The target is a DUF1795 domain-containing protein from Sphingomonadaceae. Its site combines a helical stretch with neighbouring strands and loops, and the binder is a 123-residue nanobody.

Target sequence: MIHTASGFRFPAQVAGFTRMKERGSDPSGEYVAIGYERQIGQDDQIIVRIAIVHLVDMTAAEHYTIMKSVAMSHFSAVSVLSETRFSIGGQPDIPGYRGVFAGERGDHSWRFSLTTVDFGFWDGRLASAYPAGRAREAESALDGLLSAFRWQRPVTRVE

Starting nanobody: QVQLVESGGGLVQAGGSLRLSCAASGFTFNIYRMGWYRQAPGKEREFVAAINWSDGSTYYADSVKGRFTISRDNAKNTVYLQMNSLKPEDTAVYYCAVVKQFGDDIFFFIPYWGQGTQVTVSS

The two are predicted to dock like this:
């Protein structure tokens, strides 16, 4: 699947993840979001939502800061497990910002991961929440996705 | 097109108060939340306060709890930040932010912010 405005490609399968039918987009083509799912353990799965979005006058670090506050508000007793800057390999250096957090929701302990990626005109965003008891497998699967996803730099403008 | 216009910044002595406001225009609908971020010279932009548009739930950074109050006027698409007991460390450019939601999925958010308003707290 291709996001027309950016030329960004969403493969049907990557790193053991399968593209879901669920997606969001706006009529202007300024954003698209696609869900990916993968089985972890015997009866659990991880869902990752990947968005490509154009943000006016906002850096990927600022994008991360706003979305962090949004994500944290869905949980109680939130703690920061890690926050890092990184570069996605296999392509020209593409900077990213990643946080991993712990929190409580309902009667369960969760972790959630948030990543923003600076493609220039476009930002990428990856978001996932998963049970704390599956964190090792889920985070390993997320790392595999980040490594194997073909992070092609989108076109710099919408025609 | 989305536009955010901040106002109410200025110079105030420590212990004083200011009230910021931010009017949003150009929206087609589906505001999820509005809020305030601030940036001091040489520092990264940080969260201050936010209010959810649907139910009025509020969120505050620990550094401002008990001193700042966020409120809204839904009819005017306007958010307010009442800042009391101001300290020199509250000196920053304050940015209004809005998060727009597309569809029903809680992960389909688009953030925007304004040009900022300067707040200076003298000792």
């Amino acid at each position: 699947m291709i996001h027309t405005a950016s030329g960004f490609r969403f493969p049907a399968q990557v790193a053991g993840f399968t593209r879901m039918k669920e997606r969001g987009s706006d009529p202007s083509g300024e954003y698209v979001a696609i869900g990916y799912e993968r089985q972890i353990g015997q009866d659990d799965q991880i869902i990752v939502r990947i968005a490509i979005v154009h943000l006016v006058d906002m850096t990927a670090a600022e994008h991360y800061t706003i979305m962090k506050s949004v994500a944290m508000s869905h949980f109680s007793a939130v703690s920061v497990l890690s926050e890092t800057r990184f570069s996605i390999g296999g392509q020209p250096d593409i900077p990213g910002y990643r946080g991993v957090f712990a929190g409580e929701r309902g009667d369960h302990s969760w972790r959630f991961s948030l990543t923003t990626v600076d493609f220039g005109f476009w930002d990428g965003r990856l978001a996932s929440a998963y049970p704390a008891g599956r964190a090792r497998e889920a985070e390993s699967a997320l790392d595999g996705l980040l490594s194997a996803f073909r992070w092609q730099r989108p076109v710099t403008r919408v025609e | 097109q989305v536009q955010l216009v901040e106002s109410g910044g200025g110079l105030v002595q420590a212990g004083g108060s200011l009230r910021l406001s931010c009017a949003a225009s150009g929206f087609t609908f589906n505001i999820y939340r509005m809020g305030w971020y601030r940036q001091a010279p040489g520092k990264e932009r940080e969260f201050v306060a936010a209010i959810n548009w649907s139910d009025g739930s509020t969120y505050y950074a620990d550094s401002v709890k008990g001193r700042f109050t966020i409120s809204r006027d839904n009819a005017k698409n306007t958010v307010y930040l009442q800042m009391n007991s101001l300290k020199p460390e509250d000196t920053a450019v304050y940015y209004c932010a809005v998060v727009k939601q597309f569809g029903d999925d809680i992960f389909f958010f688009i953030p925007y912010w304004g040009q900022g308003t300067q707040v200076t707290v003298s000792s």

Numbering is sequential along each chain, with no antibody scheme applied. The structures and changes in binding described here are all predicted, not measured.

Initially, the nanobody's framework residues Y37, R45, F47 and W113 meet the target helix around E62 to S69, while CDR3 touches both helix and strands. Each design is built on the template, meaning the best sequence so far.

## Design 1: positions 33 and 110

For R to Q at position 33 together with I to R at position 110, the predicted outcome is improved binding. In CDR1, Q33 keeps the hydrogen bond to target S73 but gives up contact with V70. In CDR3, I110 rests only against target Y31, whereas arginine adds salt bridges to D26 and E30, contact with V53 and a hydrogen bond to the H54 backbone. Charge pairing plausibly helps, although this design cannot separate the two substitutions. Both enter the template.

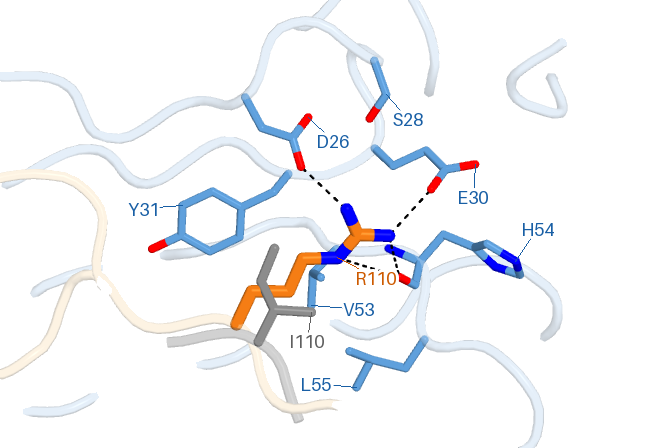
I to R at position 110 near target D26, E30 and Y31, with the old side chain gray, the new one orange and target residues blue. Only one of the repeated predictions is pictured each time, with dashes for its possible hydrogen bonds; a bond that most other predictions lack is treated as absent in the text.

## Design 2: positions 99 and 102

Combining V to L at position 99 with F to I at position 102 is predicted to reduce affinity. Both CDR3 residues change partners: 99 trades target M67 for I66, and 102 trades D26 for G24. Both remain hydrophobic, so shape may be the problem, but either could be responsible. The template stays.

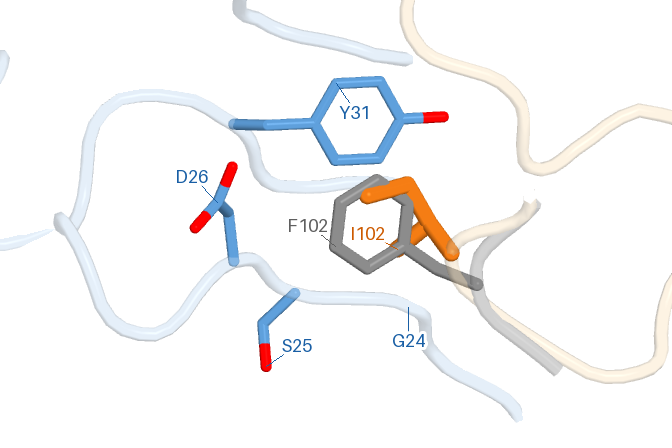
F to I at position 102, beside target G24, S25, D26 and Y31.

## Design 3: position 32

Y to T at position 32 shifts modelled binding sharply for the worse. In the template, this CDR1 tyrosine lies against target V70 and H74 and hydrogen-bonds to H74. Threonine hardly reaches either, and framework Y37 and F47 lose their packing against target S69. The large ring probably helps seat the nanobody on the helix, and it is retained.

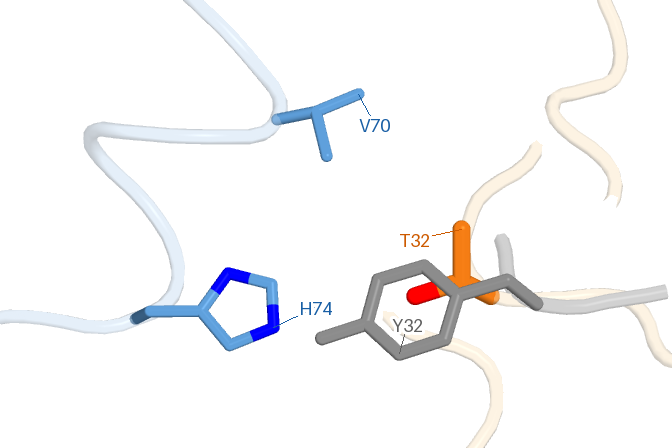
Y to T at position 32, beside target V70 and H74.

## Design 4: position 102

The substitution of F to R at position 102 is about neutral for predicted affinity. Phenylalanine covers target S25, D26 and Y31, while arginine keeps only S25 and hydrogen-bonds to its backbone. That bond may offset the lost packing, and no salt bridge forms with nearby D26. The template keeps F102.

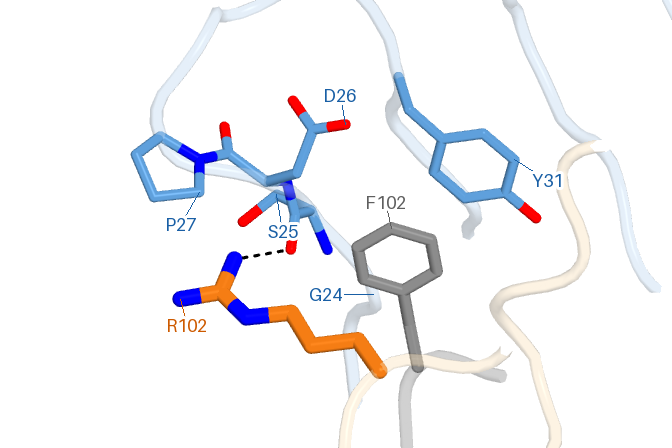
F to R at position 102, with target G24 through P27 and Y31.

## Design 5: positions 107 and 112

Carrying F to S at position 107 and Y to V at position 112, the nanobody is expected to bind worse than the template. F107 spreads across target R49, A127, S128 and A129, whereas serine only grazes R49. Residue 112 is at the fringe of target M58 either way. Losing the ring over the strands seems the likelier cause, though it is not isolated. Neither substitution is kept.

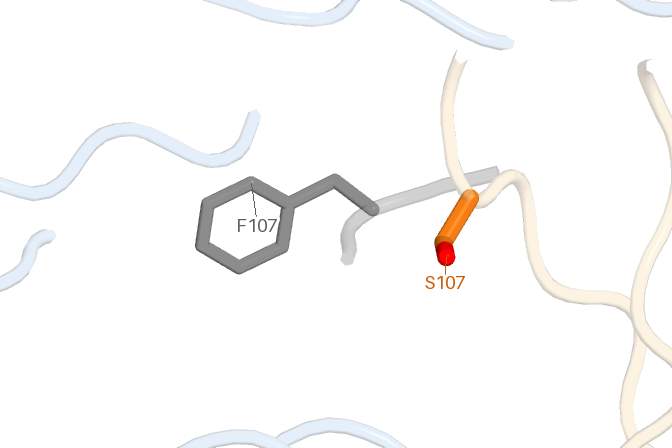
F to S at position 107, with the old binder laid onto the new pose.

## Design 6: position 109

The variant with F to T at position 109 is judged far better than the template in predicted binding. Both residues make backbone hydrogen bonds to target Y31 and R125, but threonine drops the ring's packing against M67 and V70. The contacts alone do not explain the gain. One possibility is that a bulky ring fits awkwardly where the binder's backbone approaches so closely. T109 joins the template.

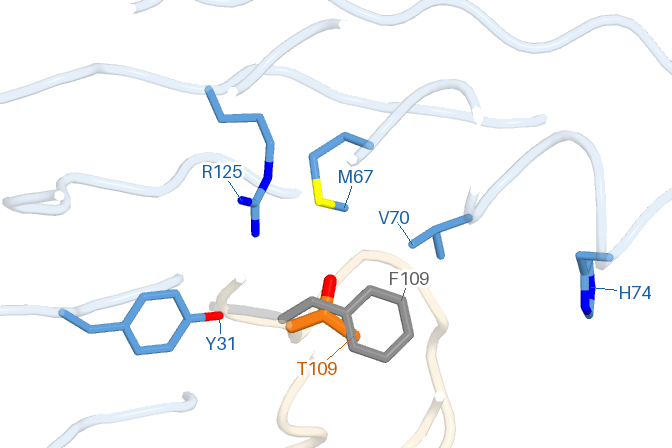
F to T at position 109, among target Y31, M67, V70, H74 and R125.

## Design 7: position 110

The computed result of R to S at position 110 is a loss in binding. Serine still touches target Y31, but the salt bridges to D26 and E30 disappear, along with the V53 and H54 contacts. This suggests that arginine's reach and charge matter here, and R110 stays.

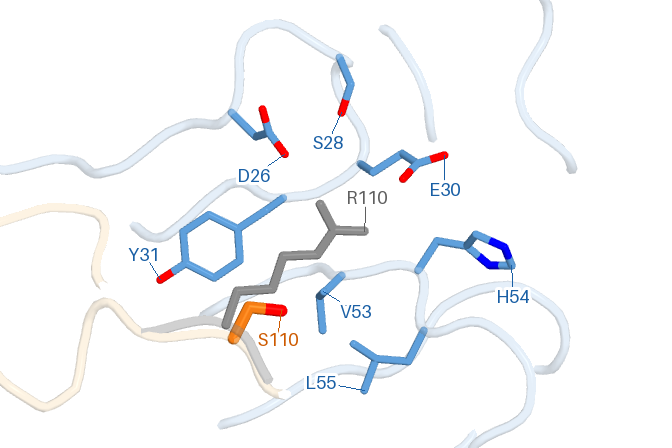
R to S at position 110, near target D26, E30, Y31, V53 and H54.

## Design 8: position 112

Y to Q at position 112 is predicted to lower affinity relative to the template. Tyrosine only brushes target D26 and M58, and glutamine only M58, while binder W113 even gains a hydrogen bond to target E62. These contacts offer no clear reason for the loss. Y112 is retained.

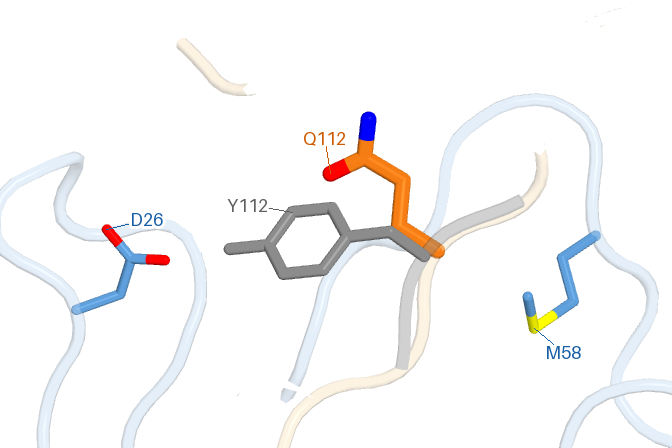
Y to Q at position 112, with target D26 and M58.

## Design 9: position 109

Placed in the template, T to M at position 109 shifts predicted binding unfavorably. The backbone bonds to target Y31 and R125 persist, and methionine adds no packing. Its long, flexible side chain may be costly to accommodate with nothing gained in return. T109 stays.

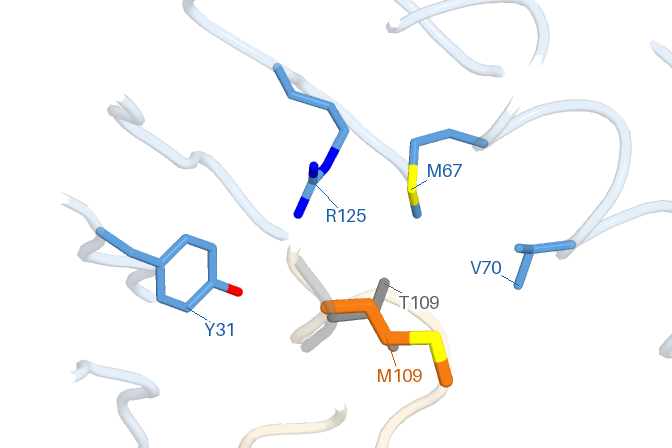
T to M at position 109, among target Y31, M67, V70 and R125.

## Design 10: position 102

The substitution of F to Y at position 102 enhances modelled affinity. The ring keeps its contacts with target S25, D26 and Y31, extends to G24, and now hydrogen-bonds to D26. Tyrosine probably benefits from adding a polar bond while preserving the packing that arginine gives up. Y102 is carried forward.

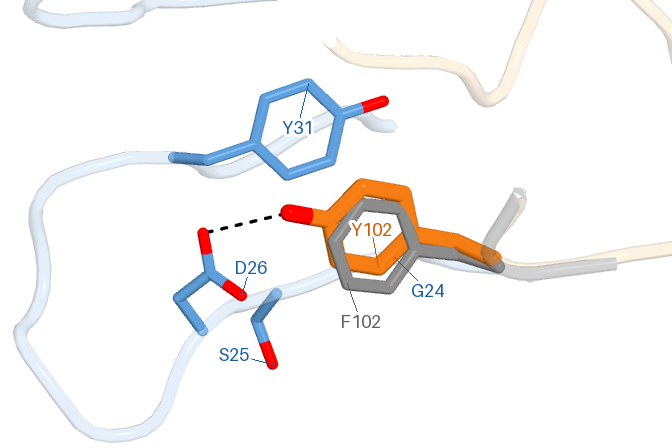
F to Y at position 102, beside target G24, S25, D26 and Y31.

## Design 11: position 110

With R to Y at position 110, the nanobody is predicted to bind less well than the template. Tyrosine lies against target Y31, V53, H54 and L55 and keeps the bond to the H54 backbone, but it cannot form salt bridges with D26 and E30. As with serine, the missing charge is the likely cost, here despite broader packing. R110 remains.

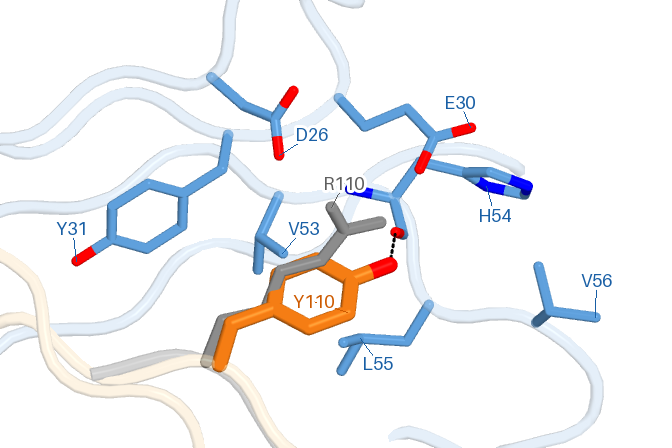
R to Y at position 110, near target D26, E30, Y31 and V53 through V56.

## Design 12: position 111

Set against the template, the variant with P to S at position 111 has far worse computed binding. Proline nestles among hydrophobic target residues L55, M58, I66 and M67, while serine scarcely meets I66. Neighbouring binder R110 also loses its bond to the target H54 backbone. Proline likely supplies both nonpolar surface and a stiffened CDR3 backbone, and it stays.

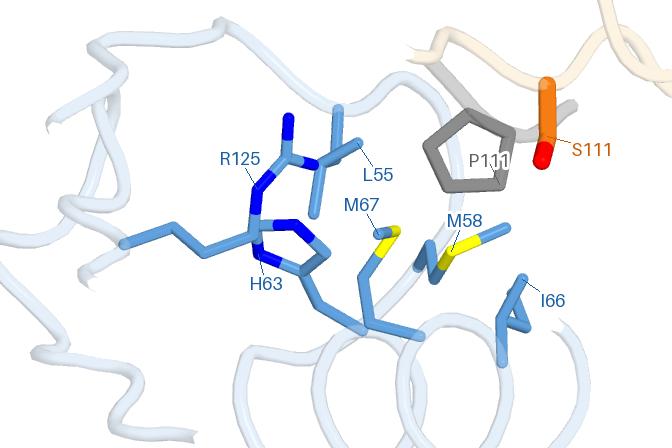
P to S at position 111, among target L55, M58, I66 and M67.

## Design 13: position 108

For F to Y at position 108, the predicted outcome is essentially unchanged binding. Both rings contact target E22, A33 and R49. Tyrosine exchanges I34 for R23 and hydrogen-bonds to the G35 backbone, while binder Y102 and I106 lose some packing. The gains and losses may cancel, and the template keeps F108.

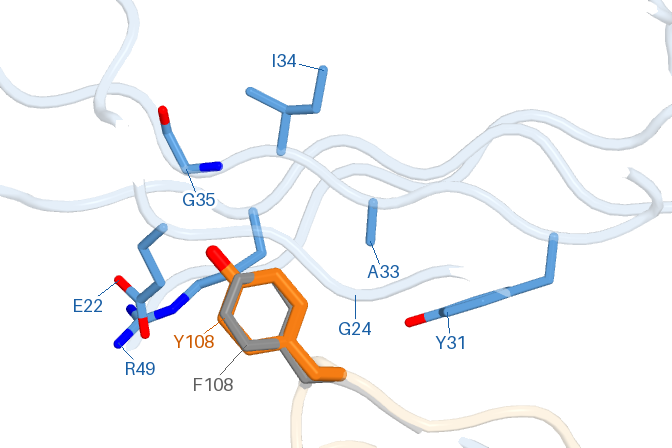
F to Y at position 108, near target E22, A33, I34, G35 and R49.

## Design 14: position 109

T to L at position 109 is expected to roughly preserve affinity. Leucine retains the backbone bonds to target Y31 and R125 and adds contact with M67, amid scattered gains and losses elsewhere. Threonine's hydroxyl therefore seems dispensable. Since leucine is about as large as methionine, shape or flexibility probably matters as well as size. T109 is retained.

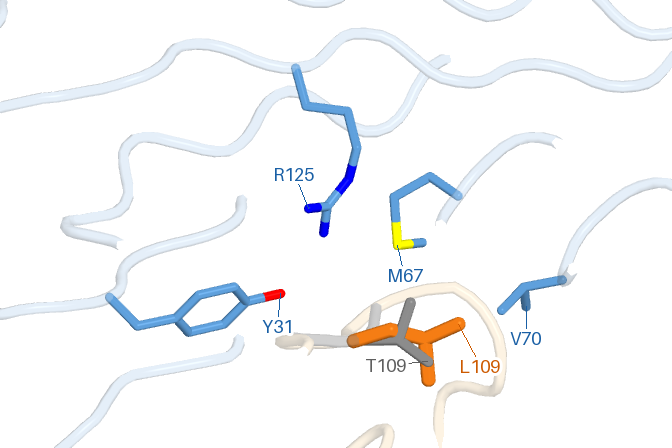
T to L at position 109, among target Y31, M67, V70 and R125.

## Design 15: position 111

P to I at position 111 moves predicted binding strongly in the unfavorable direction. Of proline's target partners L55, M58, I66 and M67, isoleucine keeps only M67. Framework contacts also rearrange, and binder R45 loses its salt bridge to target E62. Taken with serine, this suggests that hydrophobicity cannot replace proline's ring geometry. P111 stays.

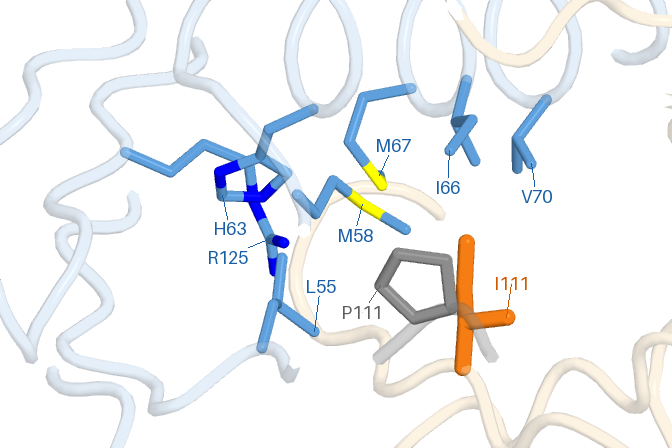
P to I at position 111, among target L55, M58, I66 and M67.

## What the target wants

The best overall is design 10, predicted to bind far better than the start, with a confidently modelled interface. It carries R to Q at position 33, F to Y at position 102, F to T at position 109 and I to R at position 110.

Final nanobody: QVQLVESGGGLVQAGGSLRLSCAASGFTFNIYQMGWYRQAPGKEREFVAAINWSDGSTYYADSVKGRFTISRDNAKNTVYLQMNSLKPEDTAVYYCAVVKQYGDDIFFTRPYWGQGTQVTVSS

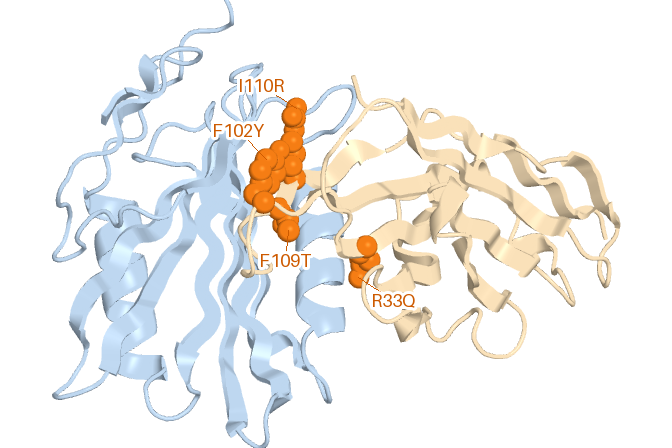
The final complex, with the target pale blue, the binder pale orange and side chains that differ from the start as orange spheres.

The predictions favor an interface carried largely by CDR3. They prefer arginine at 110 facing the target's acidic D26 and E30, proline at 111 against the hydrophobic patch, and tyrosine at 102 for both packing and a hydrogen bond. Position 109 bonds through its backbone and does best with threonine or leucine. Aromatic rings at 107 and 108 cover the strands, with phenylalanine or tyrosine acceptable at 108. Along the target helix, binder Y32 appears important, alongside framework contacts whose residues are not varied here.

The predictions argue against phenylalanine or methionine at 109, removing the charge at 110, replacing P111 or shrinking Y32. They also favor keeping Y112 despite its marginal contact and, less certainly because they are changed only in paired substitutions, V99 and F107.